# Side-chain replacements in a nanobody against a DUF1934 protein

The nanobody covers a surface of beta strands, a short helix and neighbouring loops on a DUF1934 domain-containing protein from Phascolarctobacterium. Part of this surface is polar, and part carries tyrosines and aliphatic side chains. All structures here are computed rather than measured, as is every judgment that binding rises, falls or holds.

Target sequence: MVWRNGAGSILFMEARTMQPVKIRILSTTKDEGSEAQASEQKYTGMMTEKGGKYYVIYKEDEQSGLDNTKTTLKWDDEHVIVMRSGSVDHRQEFRRGYVDKSLYQTPYMKIPLTTETSYVYTHFRNGMWQLEMEYTLYHDDKPYGEMKILIEVEEI

Starting binder: DVQLVESGGGLVQAGGSLRLSCAASGFTFRRYSMYWGRQAPGKGREWVSGIVWIGDIAAYASSVKGRFTISRDNAKNTLYLQMNNLKPEDTALYYCARGSYPGTPGGTPAYWGQGTQVTVSS

Computed backbone of the complex, before any changes:
Amino acid sequence: MVWRNGAGSILFMEARTMQPVKIRILSTTKDEGSEAQASEQKYTGMMTEKGGKYYVIYKEDEQSGLDNTKTTLKWDDEHVIVMRSGSVDHRQEFRRGYVDKSLYQTPYMKIPLTTETSYVYTHFRNGMWQLEMEYTLYHDDKPYGEMKILIEVEEI
Amino acid sequence: DVQLVESGGGLVQAGGSLRLSCAASGFTFRRYSMYWGRQAPGKGREWVSGIVWIGDIAAYASSVKGRFTISRDNAKNTLYLQMNNLKPEDTALYYCARGSYPGTPGGTPAYWGQGTQVTVSS
Repeated sequence: MVWRNGAGSILFMEARTMQPVKIRILSTTKDEGSEAQASEQKYTGMMTEKGGKYYVIYKEDEQSGLDNTKTTLKWDDEHVIVMRSGSVDHRQEFRRGYVDKSLYQTPYMKIPLTTETSYVYTHFRNGMWQLEMEYTLYHDDKPYGEMKILIEVEEI
Repeated sequence: DVQLVESGGGLVQAGGSLRLSCAASGFTFRRYSMYWGRQAPGKGREWVSGIVWIGDIAAYASSVKGRFTISRDNAKNTLYLQMNNLKPEDTALYYCARGSYPGTPGGTPAYWGQGTQVTVSS
């Protein structure tokens, strides 16, 4: 699928200057009556810019639990999109006040998800992008906690 | 430290049933997808079943679908595998596993237990 998966992934970055980057992702989850839980992931990938929009591509690894999956981050001033293709197919859009409906697909199951974004912030300073998202995840209209994601992208 | 301890295996005749348990500690159990895998003699480890942390979505390998049921009890930090209509080819060391990240709906199993032996005689 050109638009959403490995066979159909968007590869329009050909013939552009691609910049190697380090990616650090800090994820925090909190649900009712429980302690917040945090995790940290680090990757290397390739970044490009086109028309005021930024794109980062990296491969997930076994430690992430998403082995054989390519992740594309796309962002501008107003929203962040996370697209996964491979063993997991998923597109998740974050925009302030936006309710995104998506399908998280693995070889084993398809999981309808709703993402309600309360906060999105993208900012570049000191050679580093910071992407911040806060959202609530739903399935069958039942909330499954509040999520916070900080993504840092820095040129190597 | 993450700890997963399987139990409930044993010797059973073909057509019989067993219920496996996996006691979990060292992490926030309800926030992780959980899996069962197995390894028969002379074979590699095979994925058997998974249950996402959202709780009402489970999946099964085609060889066990309709016979095995995965479930979890978040209050007891315990994962279960109910195995019915067992066949000699189900003979294996059965492993419990946790997913890599909290809150992820699916993904690759990680952090395996030591296993519990299931032997099905004909």

Numbering is sequential along each chain, without an antibody scheme. In the starting model, the binder's first recognition loop, CDR1, meets target Asp31 and Gln37. CDR2 covers target Tyr108, Met109, Ile111, His139, Tyr144 and Met147, while CDR3 reaches target Gln41, Ser64, Gly65 and Tyr104.

Design 1. The binder with Tyr101Gln in CDR3 is a stronger predicted hit than the starting design. The tyrosine lies against target Ser39, Gln41 and Ser64 and hydrogen-bonds to Gln41. Glutamine keeps the Ser64 contact and bonds instead to the backbone of target Gln63. A slim, flexible amide may suit this polar helix better than a ring does. The replacement is carried forward.

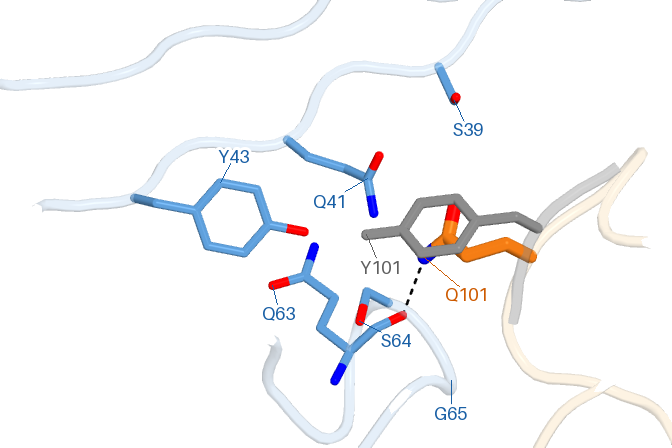
Tyr101Gln near target Gln41, Gln63 and Ser64, with the old side chain gray, the new one orange and target residues blue. Here and below, any dashes link polar atoms that lie close in one sampled model; a bond that most other predictions lack is treated as absent in the text.

Design 2. The variant with Ile54Leu in CDR2 and Gln101His is predicted to bind more weakly than the running best. Leucine retains target Tyr144 and adds Lys142, but histidine leaves target Gln63 and Ser64 for Leu66. Binder Trp53 loses target Met147, binder Thr108 loses its backbone bond to target Gly65, and binder Asp56 approaches the like-charged target Asp140. Either replacement could be responsible.

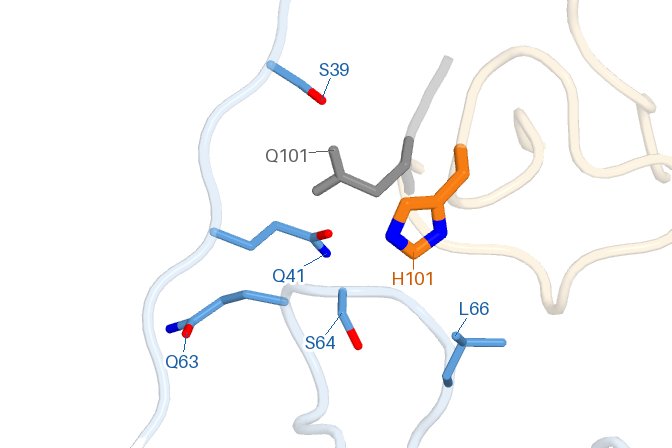
Gln101His near target Gln63, Ser64 and Leu66.

Design 3. If Asp56Asn is introduced in CDR2, the computed verdict is essentially no change. Neither side chain holds a steady contact with the target, so this charge seems to matter little here. Aspartate stays.

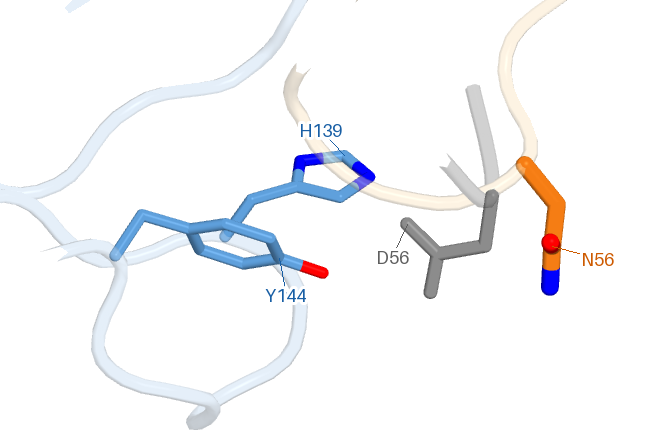
Asp56Asn with target His139 and Tyr144.

Design 4. The binder with Thr28Leu in CDR1 and Pro105Leu in CDR3 is a stronger predicted hit than the running best. Leu28 rests against target Gln37, which threonine only grazes. Leu105 keeps proline's contact with target Tyr104, adds a backbone hydrogen bond to it and reaches target Leu113. Leucine offers a longer hydrophobic reach and a backbone NH that proline lacks, a plausible advantage, although the two replacements are not tested separately. Both are carried forward.

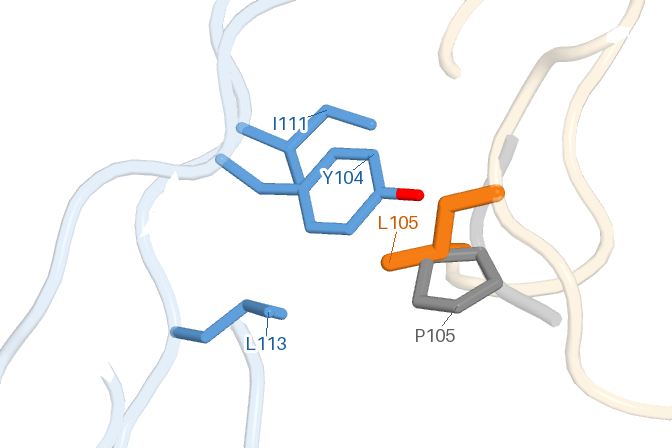
Pro105Leu with target Tyr104, Ile111 and Leu113.

Design 5. The variant combining Arg30His, Trp53Met, Ile57Thr and Thr108His across the three loops is predicted to bind far more weakly than the running best. It cannot be placed reliably, so its contacts are unknown. The replacements put at risk Arg30's salt bridge to target Asp31, Trp53's packing against target Tyr144 and Met147, and Ile57's against target Ile111 and His139. Reduced hydrophobic coverage may contribute.

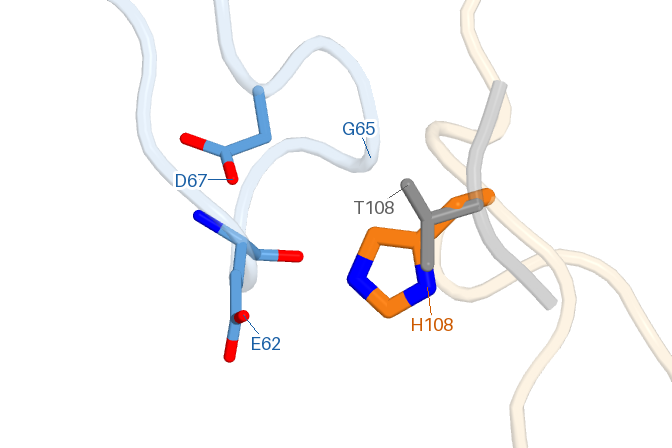
Thr108His laid onto the earlier pose, with target Glu62, Gly65 and Asp67.

Design 6. If Gln101Leu is introduced, the predicted verdict is impaired binding. The binder adopts a different pose, in which Leu101 only brushes target Thr29 and Tyr144. Leucine is close to glutamine in size, but its side chain cannot hydrogen-bond to target Gln63, which suggests that polarity matters at this position.

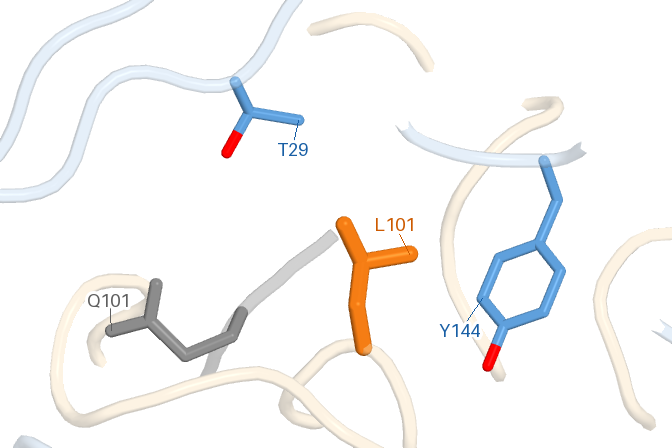
Gln101Leu with target Thr29 and Tyr144, the old binder laid onto the new pose.

Design 7. The binder with Val52Tyr in CDR2 and Gln101Tyr, Pro102Glu and Thr104Ile in CDR3 is a far weaker predicted hit than the running best. No dependable arrangement of the complex emerges. Beforehand, Val52 sits against target Met109 and Ile111, and Thr104 against target Leu66. A tyrosine may crowd the valine's site, and the favourable Gln101 is also gone, but the causes cannot be separated.

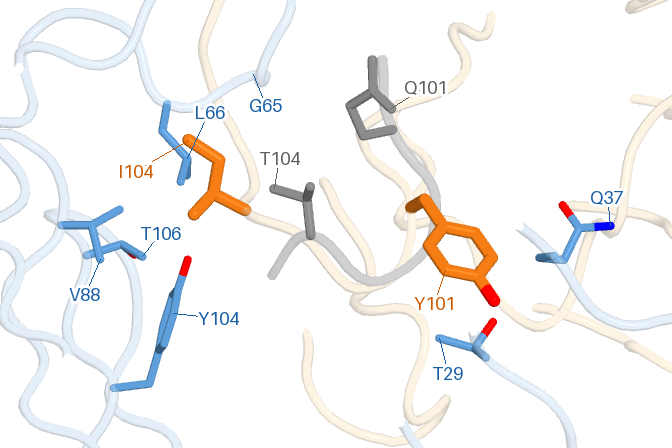
Gln101Tyr and Thr104Ile laid onto the earlier pose, with target Gln37, Gly65, Leu66 and Val88.

Design 8. The variant with Arg30Tyr, Ile54Trp, Gly55Glu and Gln101Tyr is expected to bind more weakly than the running best. It sits differently on the target. Tyr30 exchanges the salt bridge to target Asp31 for a hydrogen bond and packing. Trp54 and Glu55 both touch target His139, but their predecessors' contacts with target Tyr144 disappear. Binder Tyr101 now lies against that tyrosine, away from the helix. The new aromatic contacts apparently do not repay what is lost.

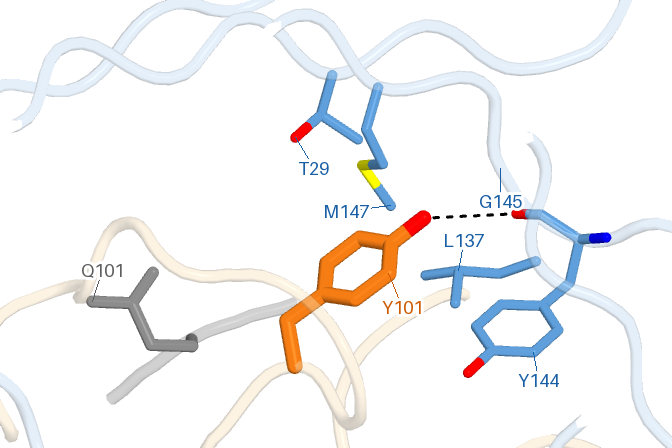
Gln101Tyr with target Thr29, Tyr144 and Met147, the old binder laid onto the new pose.

Design 9. If Arg30Asn, Gly55Trp, Ala58Met and Gly107Leu are introduced, the computed verdict is a large impairment. Trp55 spreads over target Leu113, Tyr138, His139, Lys142 and Tyr144, Leu107 meets target Tyr104, and Met58 finds no steady partner. However, the pose shifts and the salt bridge to target Asp31 is lost. Binder Trp53, Ile54 and Gln101 also lose their holds on target Met147, His139 and Gln63, respectively. Bulk in place of glycine may gain local contacts by displacing others.

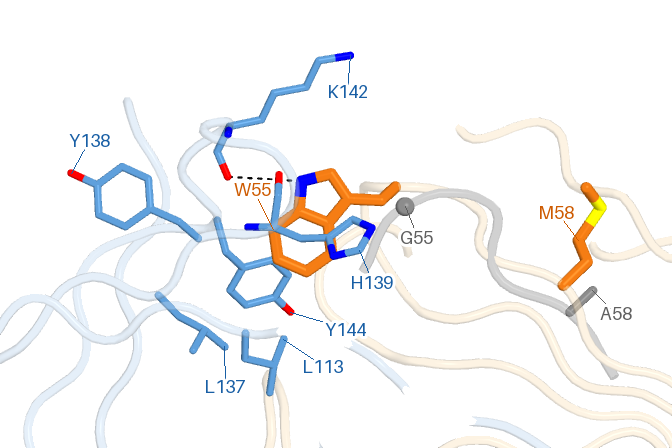
Gly55Trp and Ala58Met with target His139, Lys142 and Tyr144.

Design 10. The binder with Arg31Ser, Val52Leu, Gly55Arg and Thr104Val is a far weaker predicted hit than the running best. Its placement is too uncertain to explain the result. Serine cannot reproduce Arg31's salt bridge to target Asp31, and replacing Gly55 might disturb its backbone bond to target Tyr144.

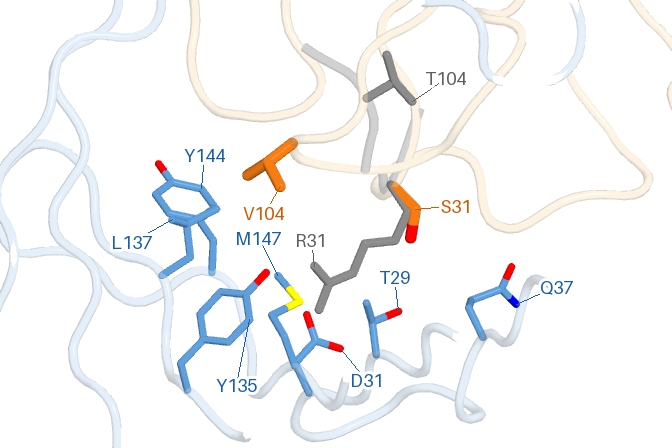
Thr104Val and Arg31Ser laid onto the earlier pose, with target Thr29, Asp31 and Tyr144.

Design 11. The Thr108Gln variant and the running best are predicted to bind about equally. Both CDR3 residues bond to target Gly65 backbone to backbone, which probably explains why this side-chain exchange is tolerated. Threonine stays.

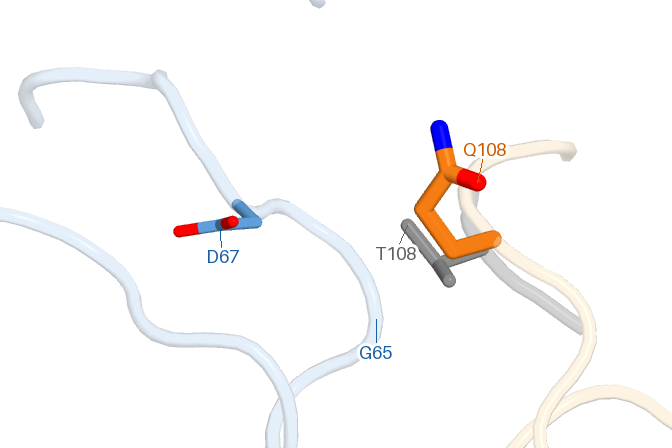
Thr108Gln with target Gly65 and Asp67.

Design 12. If Leu28Thr, Arg30Leu and Arg31Tyr in CDR1 are introduced with Ser100Gly in CDR3, the predicted verdict is improvement. Both salt bridges to target Asp31 vanish. Instead, Tyr31 lies across target Thr29, Lys30, Asp31 and Gln37 and hydrogen-bonds to the target backbone at Asp31 and Glu35. The restored Thr28 bonds to target Gln37, while Leu30 makes little contact. Gly100 gives up serine's bonds to target Gln63 and Gly65, and binder Gln101 switches to target Gln41. Broad packing with hydrogen bonds may outweigh exposed charge pairs, though the gain belongs to the whole set. All four are carried forward.

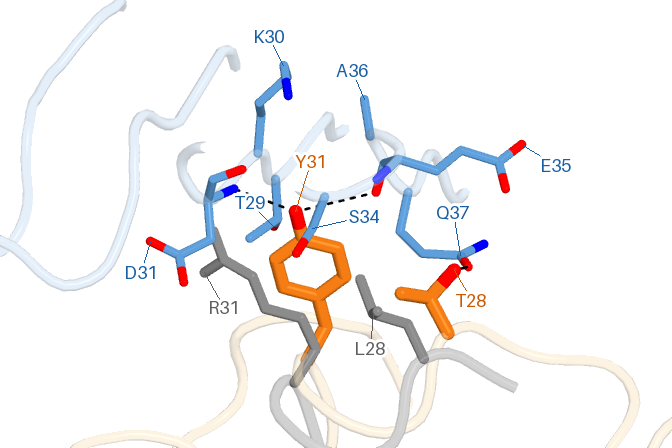
Arg31Tyr and Leu28Thr with target Thr29, Asp31, Glu35 and Gln37.

Design 13. The binder with Tyr31Lys, Gly50Met, Gly100Lys and Thr108Phe is a far weaker predicted hit than the running best. The model settles on no trustworthy pose. Possible causes include removing the Tyr31 ring, enlarging two glycines at the target surface, and placing a bulky nonpolar group where Thr108 meets target Gly65 and Asp67.

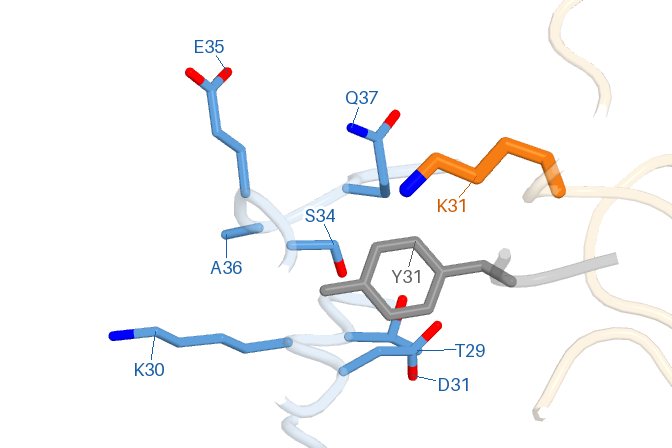
Tyr31Lys with target Thr29, Asp31, Glu35 and Gln37.

Design 14. The Gly50Arg variant is predicted to bind far more weakly than the running best. This CDR2 glycine lightly touches target Met109. In a different pose, arginine forms a salt bridge with target Asp67 and bonds to the backbone of target Glu62. Probably the original arrangement cannot accommodate a long, charged side chain beside the methionine, and the new bonds are poor compensation.

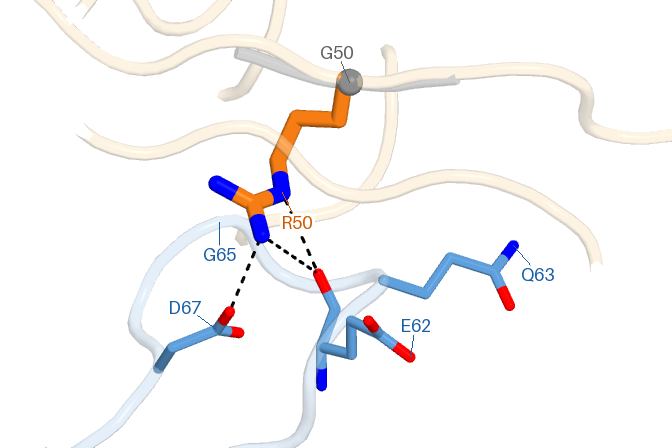
Gly50Arg with target Glu62, Gly65 and Asp67, the old binder laid onto the new pose.

Design 15. If Leu30Ser is introduced, the computed verdict is no appreciable change. Leucine only skims target Asp31 and Ser34, and serine only Ser34, so this CDR1 position now appears peripheral. Leucine stays.

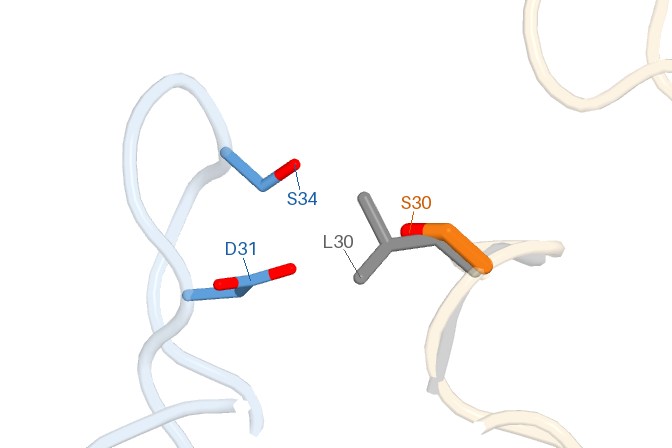
Leu30Ser with target Asp31 and Ser34.

Design 16. The binder with Leu30Asn and Tyr31Asn is a weaker predicted hit than the running best. Asn30 has no steady partner, and Asn31 retains only target Thr29 from the tyrosine's contacts. Since position 30 tolerates serine, the loss of the ring and its hydrogen bonds is the likelier cause.

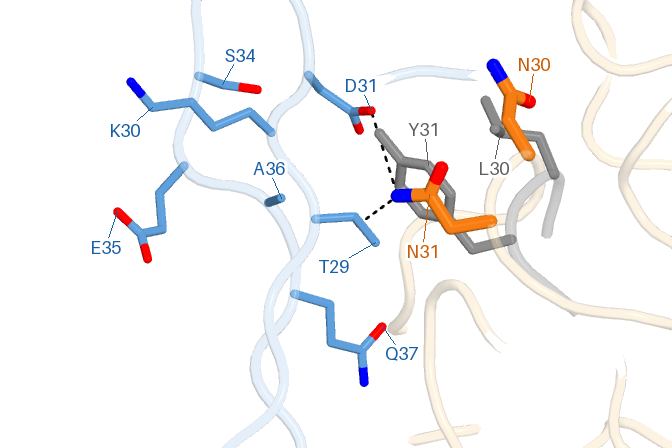
Tyr31Asn and Leu30Asn with target Thr29, Asp31, Ser34 and Gln37.

The best overall is design 12, which differs from the start by Arg30Leu, Arg31Tyr, Ser100Gly, Tyr101Gln and Pro105Leu. Its predicted binding is far better than the start's, and its interface is modelled with moderate confidence.

Final binder: DVQLVESGGGLVQAGGSLRLSCAASGFTFLYYSMYWGRQAPGKGREWVSGIVWIGDIAAYASSVKGRFTISRDNAKNTLYLQMNNLKPEDTALYYCARGGQPGTLGGTPAYWGQGTQVTVSS

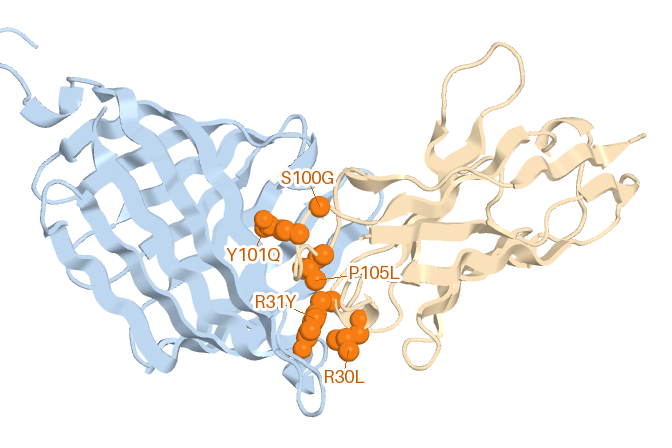
The final complex, with the target pale blue, the binder pale orange and side chains that differ from the start as orange spheres.

The predictions favour a binder that matches each part of this surface. On the polar side, they favour glutamine at binder position 101, the only gain shown by a single replacement. With less direct support, they favour tyrosine at 31 along the target's Thr29 to Gln37 segment. Binder Thr28 and Thr108 add hydrogen bonds to target Gln37 and Gly65, respectively.

On the hydrophobic side, the best model places binder Leu105 against target Tyr104 and Leu113. It keeps binder Trp47, Val52, Trp53, Ile54, Ile57 and Ala59 over the patch that includes target Tyr108, Met109, Ile111, Tyr144 and Met147.

Binder positions 30, 56 and 108 tolerate serine, asparagine and glutamine, respectively. The predictions argue against arginine at 50 and leucine or tyrosine at 101. From combined replacements only, they also caution against enlarging Gly55 or removing the Tyr31 ring. Wherever new contacts come with a changed pose in this series, predicted binding falls.